# Mutating an antibody Fv against a bacterial ArsR-family transcriptional regulator

Target sequence: MAHLDRVFHSLSDGTRRAIIAQLACGPASISDLAQRHHMALPSFMKHIRVLEESEIVVSRKTGRVRMCELRPDALTAAQGWLEQERRIWETRLNQLDAFVETLAAKENTRGHK

Starting Fv, numbered sequentially along each chain: VH: EVQLVQSGAEVKKPGASVKVSCKASGYTFTGYYMYWVRQAPGQGLEWIGEINTLSLRTNFNEKFKSRATLTVDTSTSTAYLELSSLRSEDTAVYYCARGYYLSYWGQGTLVTVSS VL: DIQMTQSPSSLSASVGDRVTITCKASQNVGTKLAWFQQKPGKAPKGLIRSADTLQSGVPSRFSGSGSGTDFTLTISSLQPEDFATYYCQQYEYIRSTFGQGTKVEIK

Computed backbone of the complex, before any changes:
């Protein structure tokens, strides 16, 4: 599965987006994150695995504690793709606006009635 | 292409400090952790520590944490390892490597500590 | 610290041979295990991450397997450029550790 596909799959879940927002404030233990989401640890770890496989999050152990944090540039691929698509759409819409203005100018010069 | 280019070899006396640079190119510098690893002559690989190049957070092997400093200069895409109070057993090749599974490595910097 | 033990320490092989190297972790590291190749006088080069995922540009004759504590690197048909020392690395724990290395030599 392509990396970009994994990133968007990860972002498609409300719980995972909430985890990302919390980690934007800094690293947190898996236990803390799971408790804040009112979720049993095994179910919560499924979300963390998806985030790790998409390279959005890294989790590692220190002693008995598993710490989780955002990778430094976790969302860059998705951001880049979205920005590129937005620019393409802006270009298409500007071309359409210009075409519509041309049609409006033609209609005005033809006259009706 | 990803490249990590390190500063040249150094010869130091015991008690001195050394600062090794690692200039990155071919990728977004702040998108990956930078790890530092060393290899003494004829020996295996030893993890020194890591720096999150965006947040500047560091983690160290406890063996080095009192003597090692990791920094970055994002304007030049360069990571630095400074190791103080050098001993003869610090003689090694010092590597920078990208990411926590170390996908790309610098060419290495030989630091020789002798009287 | 998590001890990583490789077997064998060295081996001799001929071009075309199938080579298998094992790595044993002293504690469960899940699938967070990487393999590296190092030639004399050169920096290590990443081969495999996540126990079984080939790094970009790595030939398909390299493969990895395992989870937990027991891991294997396999070279299906050894080539002249594969004579090197191979290391495993665990990155499940913040203090990352490496195996002692396995030297693959020409027979």
């Amino acid at each position: 599965m392509a990396h970009l596909d994994r990133v968007f799959h990860s972002l498609s879940d409300g719980t995972r987006r909430a985890i990302i927002a919390q980690l934007a404030c800094g690293p947190a233990s898996i236990s803390d994150l799971a408790q804040r989401h009112h979720m049993a640890l095994p179910s919560f770890m499924k979300h963390i695995r998806v985030l790790e496989e998409s390279e959005i999050v890294v989790s590692r152990k220190t002693g008995r504690v598993r710490m989780c944090e955002l990778r430094p540039d976790a969302l860059t691929a998705a951001q880049g793709w979205l920005e590129q698509e937005r620019r393409i759409w802006e270009t298409r819409l500007n071309q359409l606006d210009a075409f519509v203005e041309t049609l409006a100018a033609k209609e005005n010069t033809r006259g009706h009635k | 292409e990803v490249q990590l280019v390190q500063s040249g070899a150094e010869v130091k006396k015991p008690g001195a400090s050394v600062k090794v640079s690692c200039k990155a190119s071919g990728y977004t510098f702040t998108g990956y952790y930078m790890y530092w690893v060393r290899q003494a002559p004829g020996q295996g690989l030893e993890w020194i520590g890591e720096i999150n190049t965006l947040s500047l957070r560091t983690n160290f092997n406890e063996k080095f944490k009192s003597r090692a400093t990791l920094t970055v200069d994002t304007s030049t895409s360069t990571a630095y390892l400074e190791l103080s109070s050098l001993r003869s057993e610090d003689t090694a090749v010092y590597y920078c490597a990208r990411g926590y599974y170390l996908s790309y490595w610098g060419q290495g910097t030989l630091v020789t500590v002798s009287s | 610290d998590i001890q990583m033990t490789q077997s064998p320490s060295s081996l001799s092989a001929s071009v075309g041979d199938r080579v298998t190297i094992t790595c044993k972790a002293s504690q469960n590291v899940g699938t967070k295990l990487a393999w590296f190749q190092q030639k004399p006088g050169k920096a290590p080069k990443g081969l495999i991450r996540s126990a079984d995922t080939l790094q970009s540009g790595v030939p398909s004759r390299f493969s990895g397997s395992g989870s937990g504590t027991d891991f294997t690197l396999t070279i299906s048909s050894l080539q002249p450029e594969d004579f090197a020392t191979y290391y495993c690395q665990q990155y499940e724990y913040i203090r990352s550790t490496f195996g002692q290395g396995t030297k693959v030599e020409i027979k």

All structures and binding outcomes here are computed, and none has been tested experimentally.

## VH Y100W with VL R49D, E92D and Y93D

With these mutations, the binder is predicted to bind more loosely, so the starting design remains the parent sequence. In CDR-H3, VH W100 extends beyond target V58 to S59, R60 and M67–E69. Framework VL D49 swaps a salt bridge with target E55 for one with R71. In CDR-L3, VL D92 adds a salt bridge to target K61, but VL D93 hardly touches that lysine. The pose shifts and VH Y33 loses its hold on target E69 and P72, which may outweigh the gains.

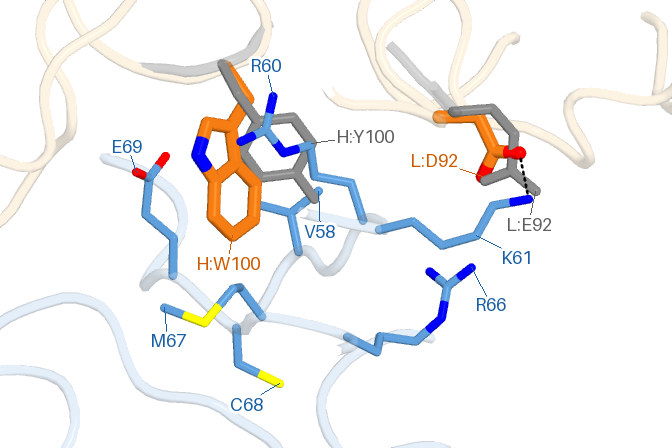
VH Y100W and VL E92D near target V58, R60, K61 and R66, with the old binder overlaid on the new pose (old side chains gray, new orange, target blue). Only one of the repeated predictions is pictured each time, with dashes for its possible hydrogen bonds; the description keeps to bonds found in a majority of the models.

## VL R95E

This variant looks like a better binder in the model and becomes the parent sequence. Neither side chain at this CDR-L3 position touches the target steadily. Elsewhere, VH N52 gains a hydrogen bond to target E69, while VL R49 loses its bridge to E55. The contacts offer no direct explanation, though removing positive charge may suit the target's basic R60–K61 stretch.

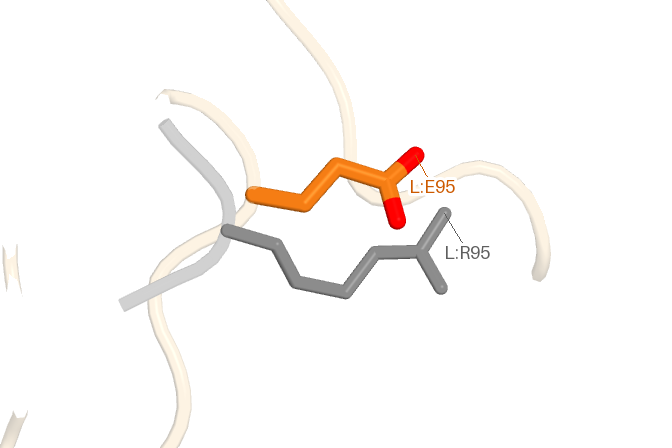
VL R95E, with no target residue close enough to draw.

## VH Y32M and Y100Q with VL K32Y and Y91M

Carrying these mutations, the binder is predicted to bind far worse, and they are dropped. In CDR-L1, VL Y32 still hydrogen-bonds to target E52 but gives up the lysine's salt bridge and its bond to the S59 backbone. VH Q100 trades packing on target V58 for a hydrogen bond to R71, VH M32 packs on D73, and VL M91 stays peripheral. Either the lost charge or the lost packing could be responsible.

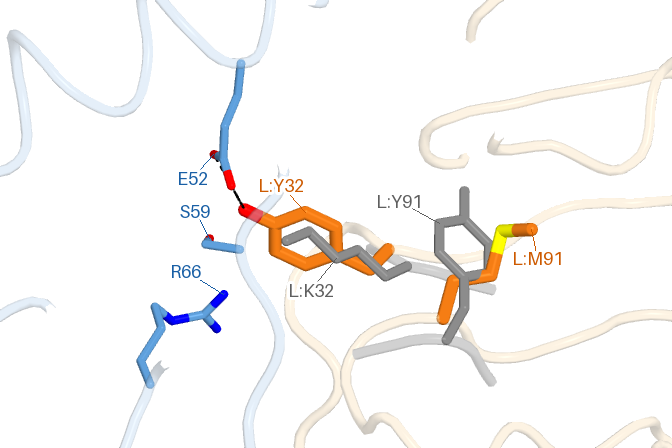
VL K32Y and Y91M with target E52, S59 and R66.

## VH G31I, Y32D and L54N with VL K32R

From what the model says, this set likely enhances binding, and all of it enters the parent sequence. In CDR-H1, VH D32 forms a salt bridge with target R71, replacing a tyrosine that only grazed the target. VH I31 packs on target D73 where glycine made a backbone hydrogen bond. VH N54 keeps the contact with target P72, and VL R32 preserves those with E52 and S59. The new bridge is a plausible contributor, but this variant cannot isolate it.

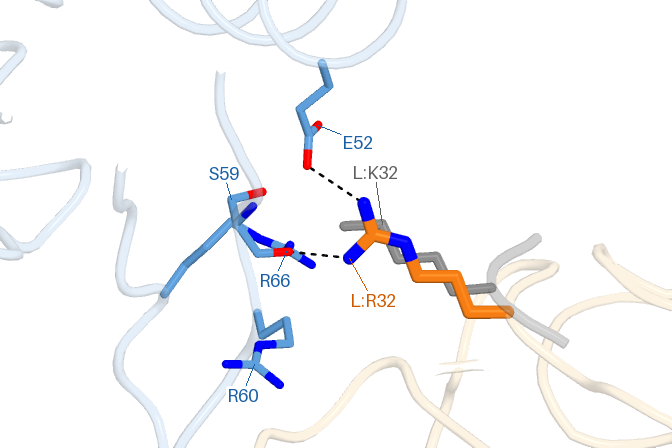
VL K32R with target E52, S59, R60 and R66.

## VH T53Y with VL R32T, Y91E and Y93F

Predicted binding strength is far lower than for the parent sequence, which stays. The model cannot place the variant reliably, so its contacts are unknown. VL T32 lacks the charge to pair with target E52, a possible cause, but the other mutations cloud the picture.

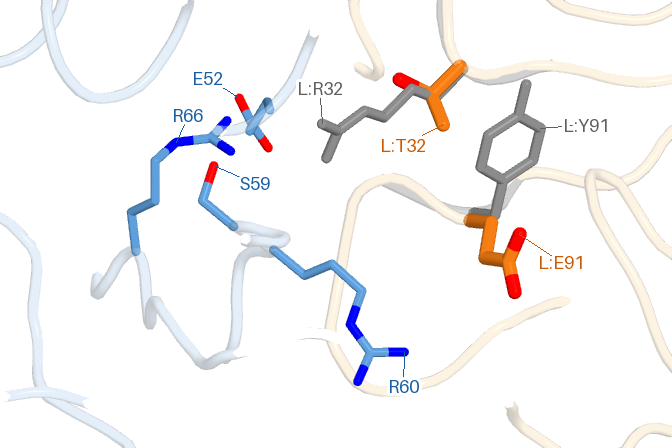
VL R32T and Y91E overlaid on the earlier pose, with target E52, S59, R60 and R66.

## VH N52V and Y100F with VL Y91T and Y93F

With these substitutions, the binder is expected to bind about as before, and the parent sequence is unchanged. VH V52 still packs on target P72 and VL F93 on K61, while VL T91 remains marginal. VH F100 touches target V58 and R60, and VH Y35 loses its hydrogen bond to R60. Packing seems to survive without these side chains' polar groups.

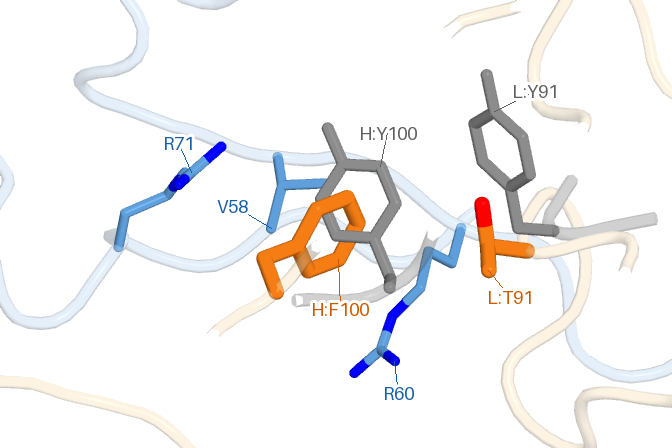
VH Y100F and VL Y91T with target V58, R60 and R71.

## VH N52D

This variant looks like a far worse binder in the model and is discarded. In CDR-H2, the asparagine packs on target P72, whereas aspartate makes no lasting contact. Since the two are similar in size and valine appears tolerated, charge is the likely problem, perhaps through repulsion from target E69 and VH E50.

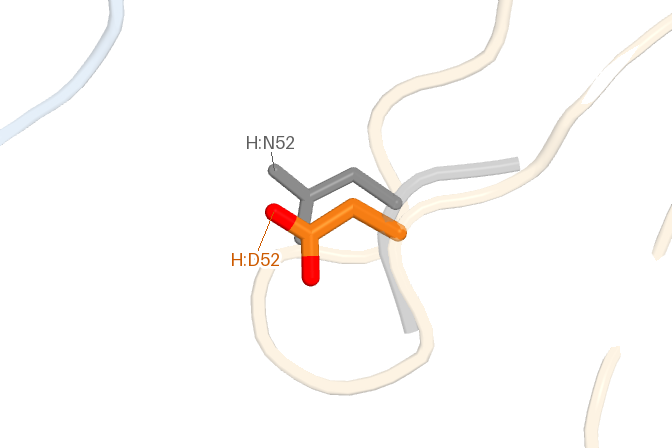
VH N52D, with the old binder overlaid on the new pose and no target residue close enough to draw.

## VH Y100M

Carrying Y100M, the binder is predicted to bind better, and this becomes the parent sequence. Methionine keeps the packing on target V58 and adds R60. Phenylalanine also reached both, so contacts alone do not explain the gain; a flexible hydrophobic chain may fit more comfortably than a ring.

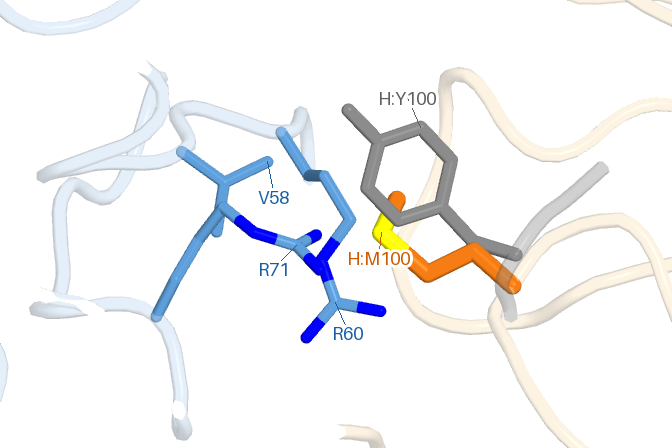
VH Y100M with target V58, R60 and R71.

## VH D32Y

According to the model, this reversion likely diminishes binding greatly, so aspartate stays. The salt bridge with target R71 disappears, and tyrosine only brushes P72. This isolates one of the earlier grouped mutations and suggests that the charge pair matters.

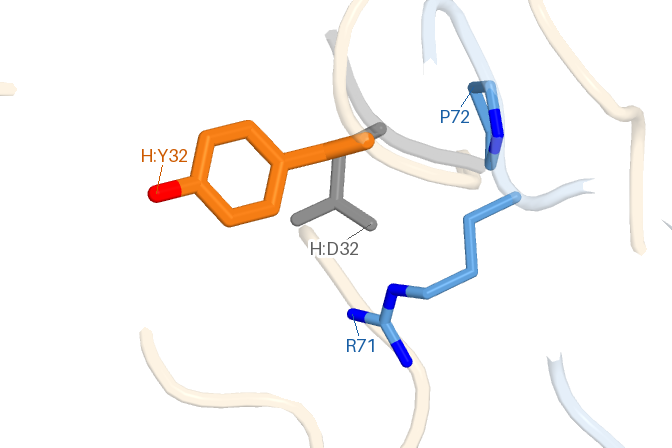
VH D32Y with target R71 and P72.

## VH Y35V

Predicted binding strength is about level with the parent sequence, which keeps its tyrosine. Valine loses the hydrogen bond to target R60. That bond seems dispensable, perhaps because VH E50 still pairs with the arginine.

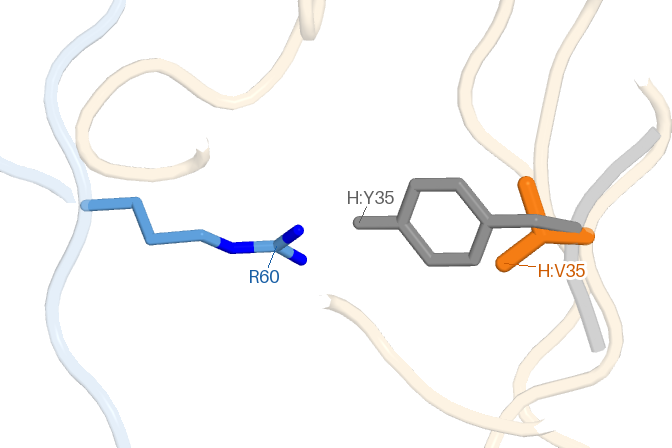
VH Y35V with target R60.

## VH N52D with VL N28G, Y93H and I94V

With these mutations, the binder is predicted to bind far more loosely, and none is kept. No trustworthy pose emerges. The VL changes alter residues lying against target R60–T62, but VH N52D was already very costly alone, so they cannot be judged separately.

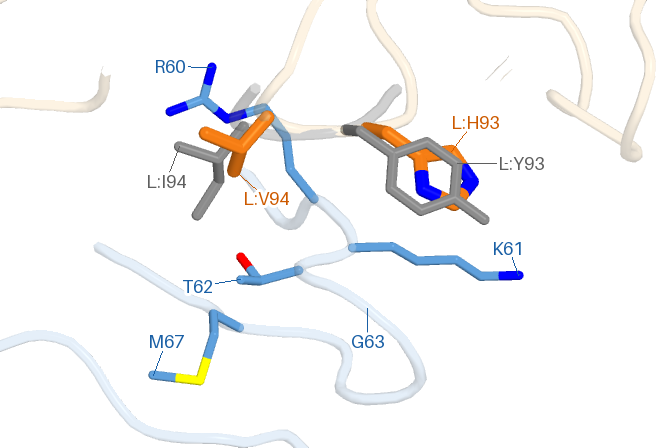
VL I94V and Y93H with target R60, K61, T62, G63 and M67.

## VL N28K

In the model, this variant looks like neither a better nor a worse binder, and it is not adopted. The CDR-L1 asparagine only skims target K61, and lysine makes no steady contact, so little seems at stake.

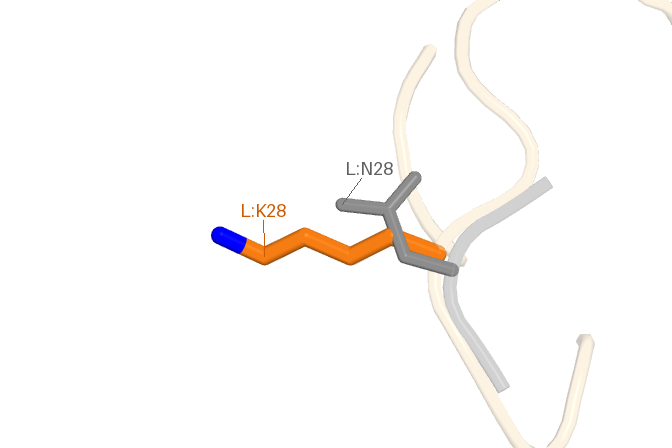
VL N28K, with no target residue close enough to draw.

## VH N59R

Carrying N59R, the binder is predicted to bind much like the parent sequence, which stands. The CDR-H2 asparagine makes only slight contact with target R60. Arginine gains a salt bridge to target E69 but sits near the positive R60, so attraction and repulsion may cancel.

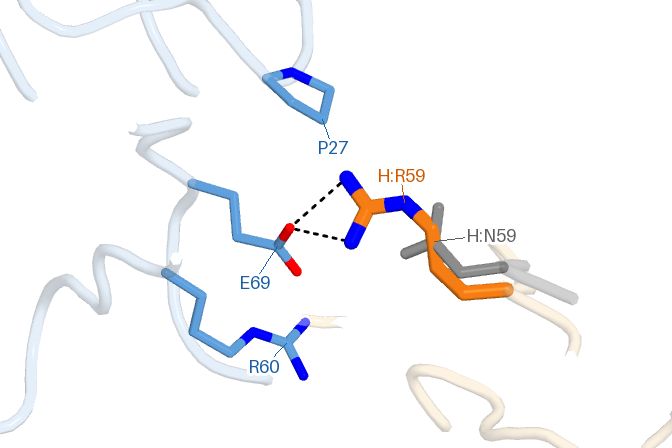
VH N59R with target P27, R60 and E69.

## VH T30S, Y33K and M100A with VL E92I

The model suggests that this set sharply diminishes binding, and it is set aside. The pose is too uncertain to read. The mutations remove side chains that held target E69 and P72 (VH Y33), V58 and R60 (VH M100), and R66 (VL E92); any of these losses could matter.

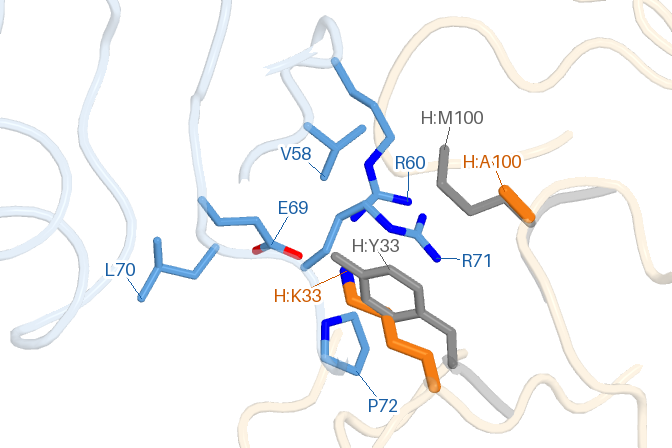
VH Y33K and M100A overlaid on the earlier pose, with target V58, R60, E69 and P72.

## VH R57K

Computed binding strength seems level with the parent sequence, so arginine remains. Lysine keeps the packing on target P27 but drops the hydrogen bond to the C25 backbone, which apparently contributes little.

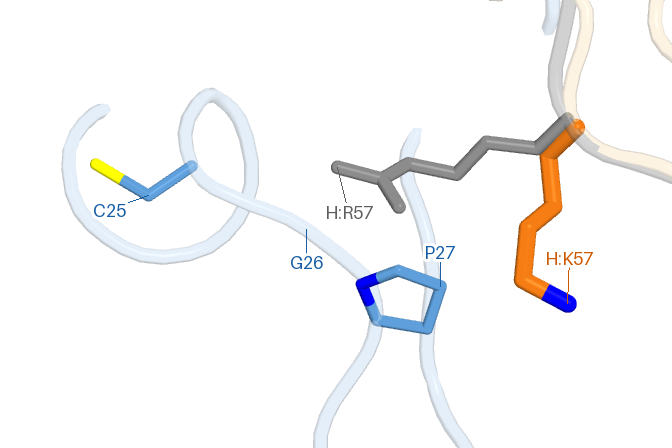
VH R57K with target C25, G26 and P27.

## VH Y33H, L56G and M100Y with VL Y93W

With these mutations, the binder is expected to bind more loosely, and the parent sequence is retained. VH H33 packs on target P72 but loses the hydrogen bond to E69, and VH Y100 undoes the favorable methionine while still touching V58 and R60. VH position 56 stays out of contact. VL W93 extends from target K61 to T62 and G63, evidently without offsetting the rest.

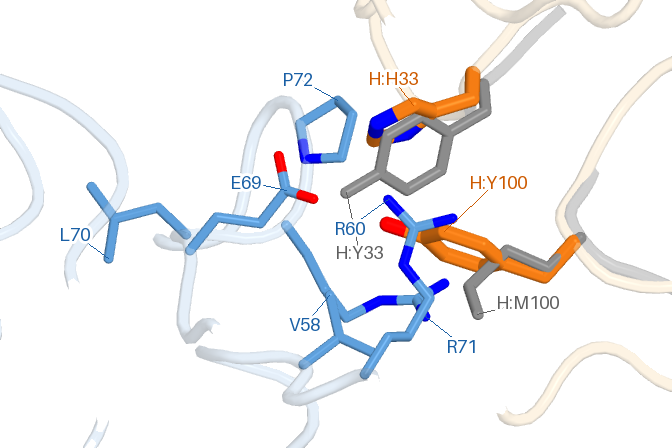
VH Y33H and M100Y with target V58, R60, E69 and P72.

## The resulting design

The best design combines VH G31I, Y32D, L54N and Y100M with VL K32R and R95E. It is predicted to bind far better than the start, with a confidently modelled interface in which VL E95 now hydrogen-bonds to target T62.

Final sequence: VH: EVQLVQSGAEVKKPGASVKVSCKASGYTFTIDYMYWVRQAPGQGLEWIGEINTNSLRTNFNEKFKSRATLTVDTSTSTAYLELSSLRSEDTAVYYCARGMYLSYWGQGTLVTVSS VL: DIQMTQSPSSLSASVGDRVTITCKASQNVGTRLAWFQQKPGKAPKGLIRSADTLQSGVPSRFSGSGSGTDFTLTISSLQPEDFATYYCQQYEYIESTFGQGTKVEIK

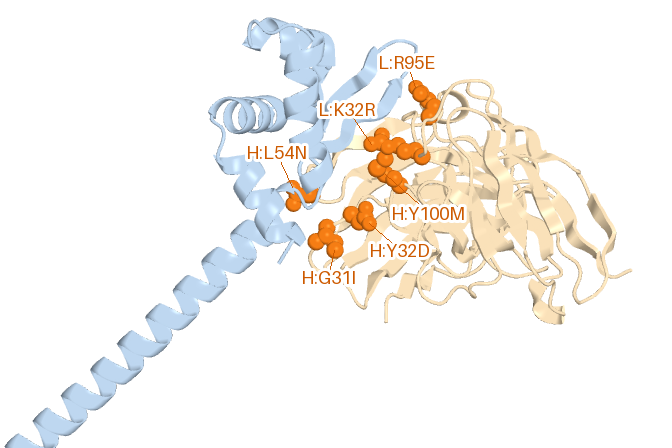
The final complex, with the target pale blue, the binder pale orange and side chains that differ from the start as orange spheres.

## What this target wants from a binder

The predictions favor well-placed charge pairs around a packed center. The clearest single-mutation evidence supports aspartate at VH 32, facing target R71; methionine at VH 100, against V58 and R60; a neutral residue at VH 52, beside P72; and glutamate over arginine at VL 95.

Grouped mutations suggest, less firmly, keeping a positive side chain at VL 32 for target E52, tyrosine at VH 33 for E69 and P72, and an aromatic at VL 93 for K61. The modelled interface also rests on VH E50 pairing with target R60, VL E92 pairing with R66, and backbone hydrogen bonds from VL 92 and 94 to K61. VH 35, 57 and 59 and VL 28 tolerate the single substitutions tried.

The predictions argue against aspartate at VH 52, losing the R71 bridge, and changing several contact residues at once. Extra contacts alone bring no assured gain, especially when a new salt bridge also places like charges together.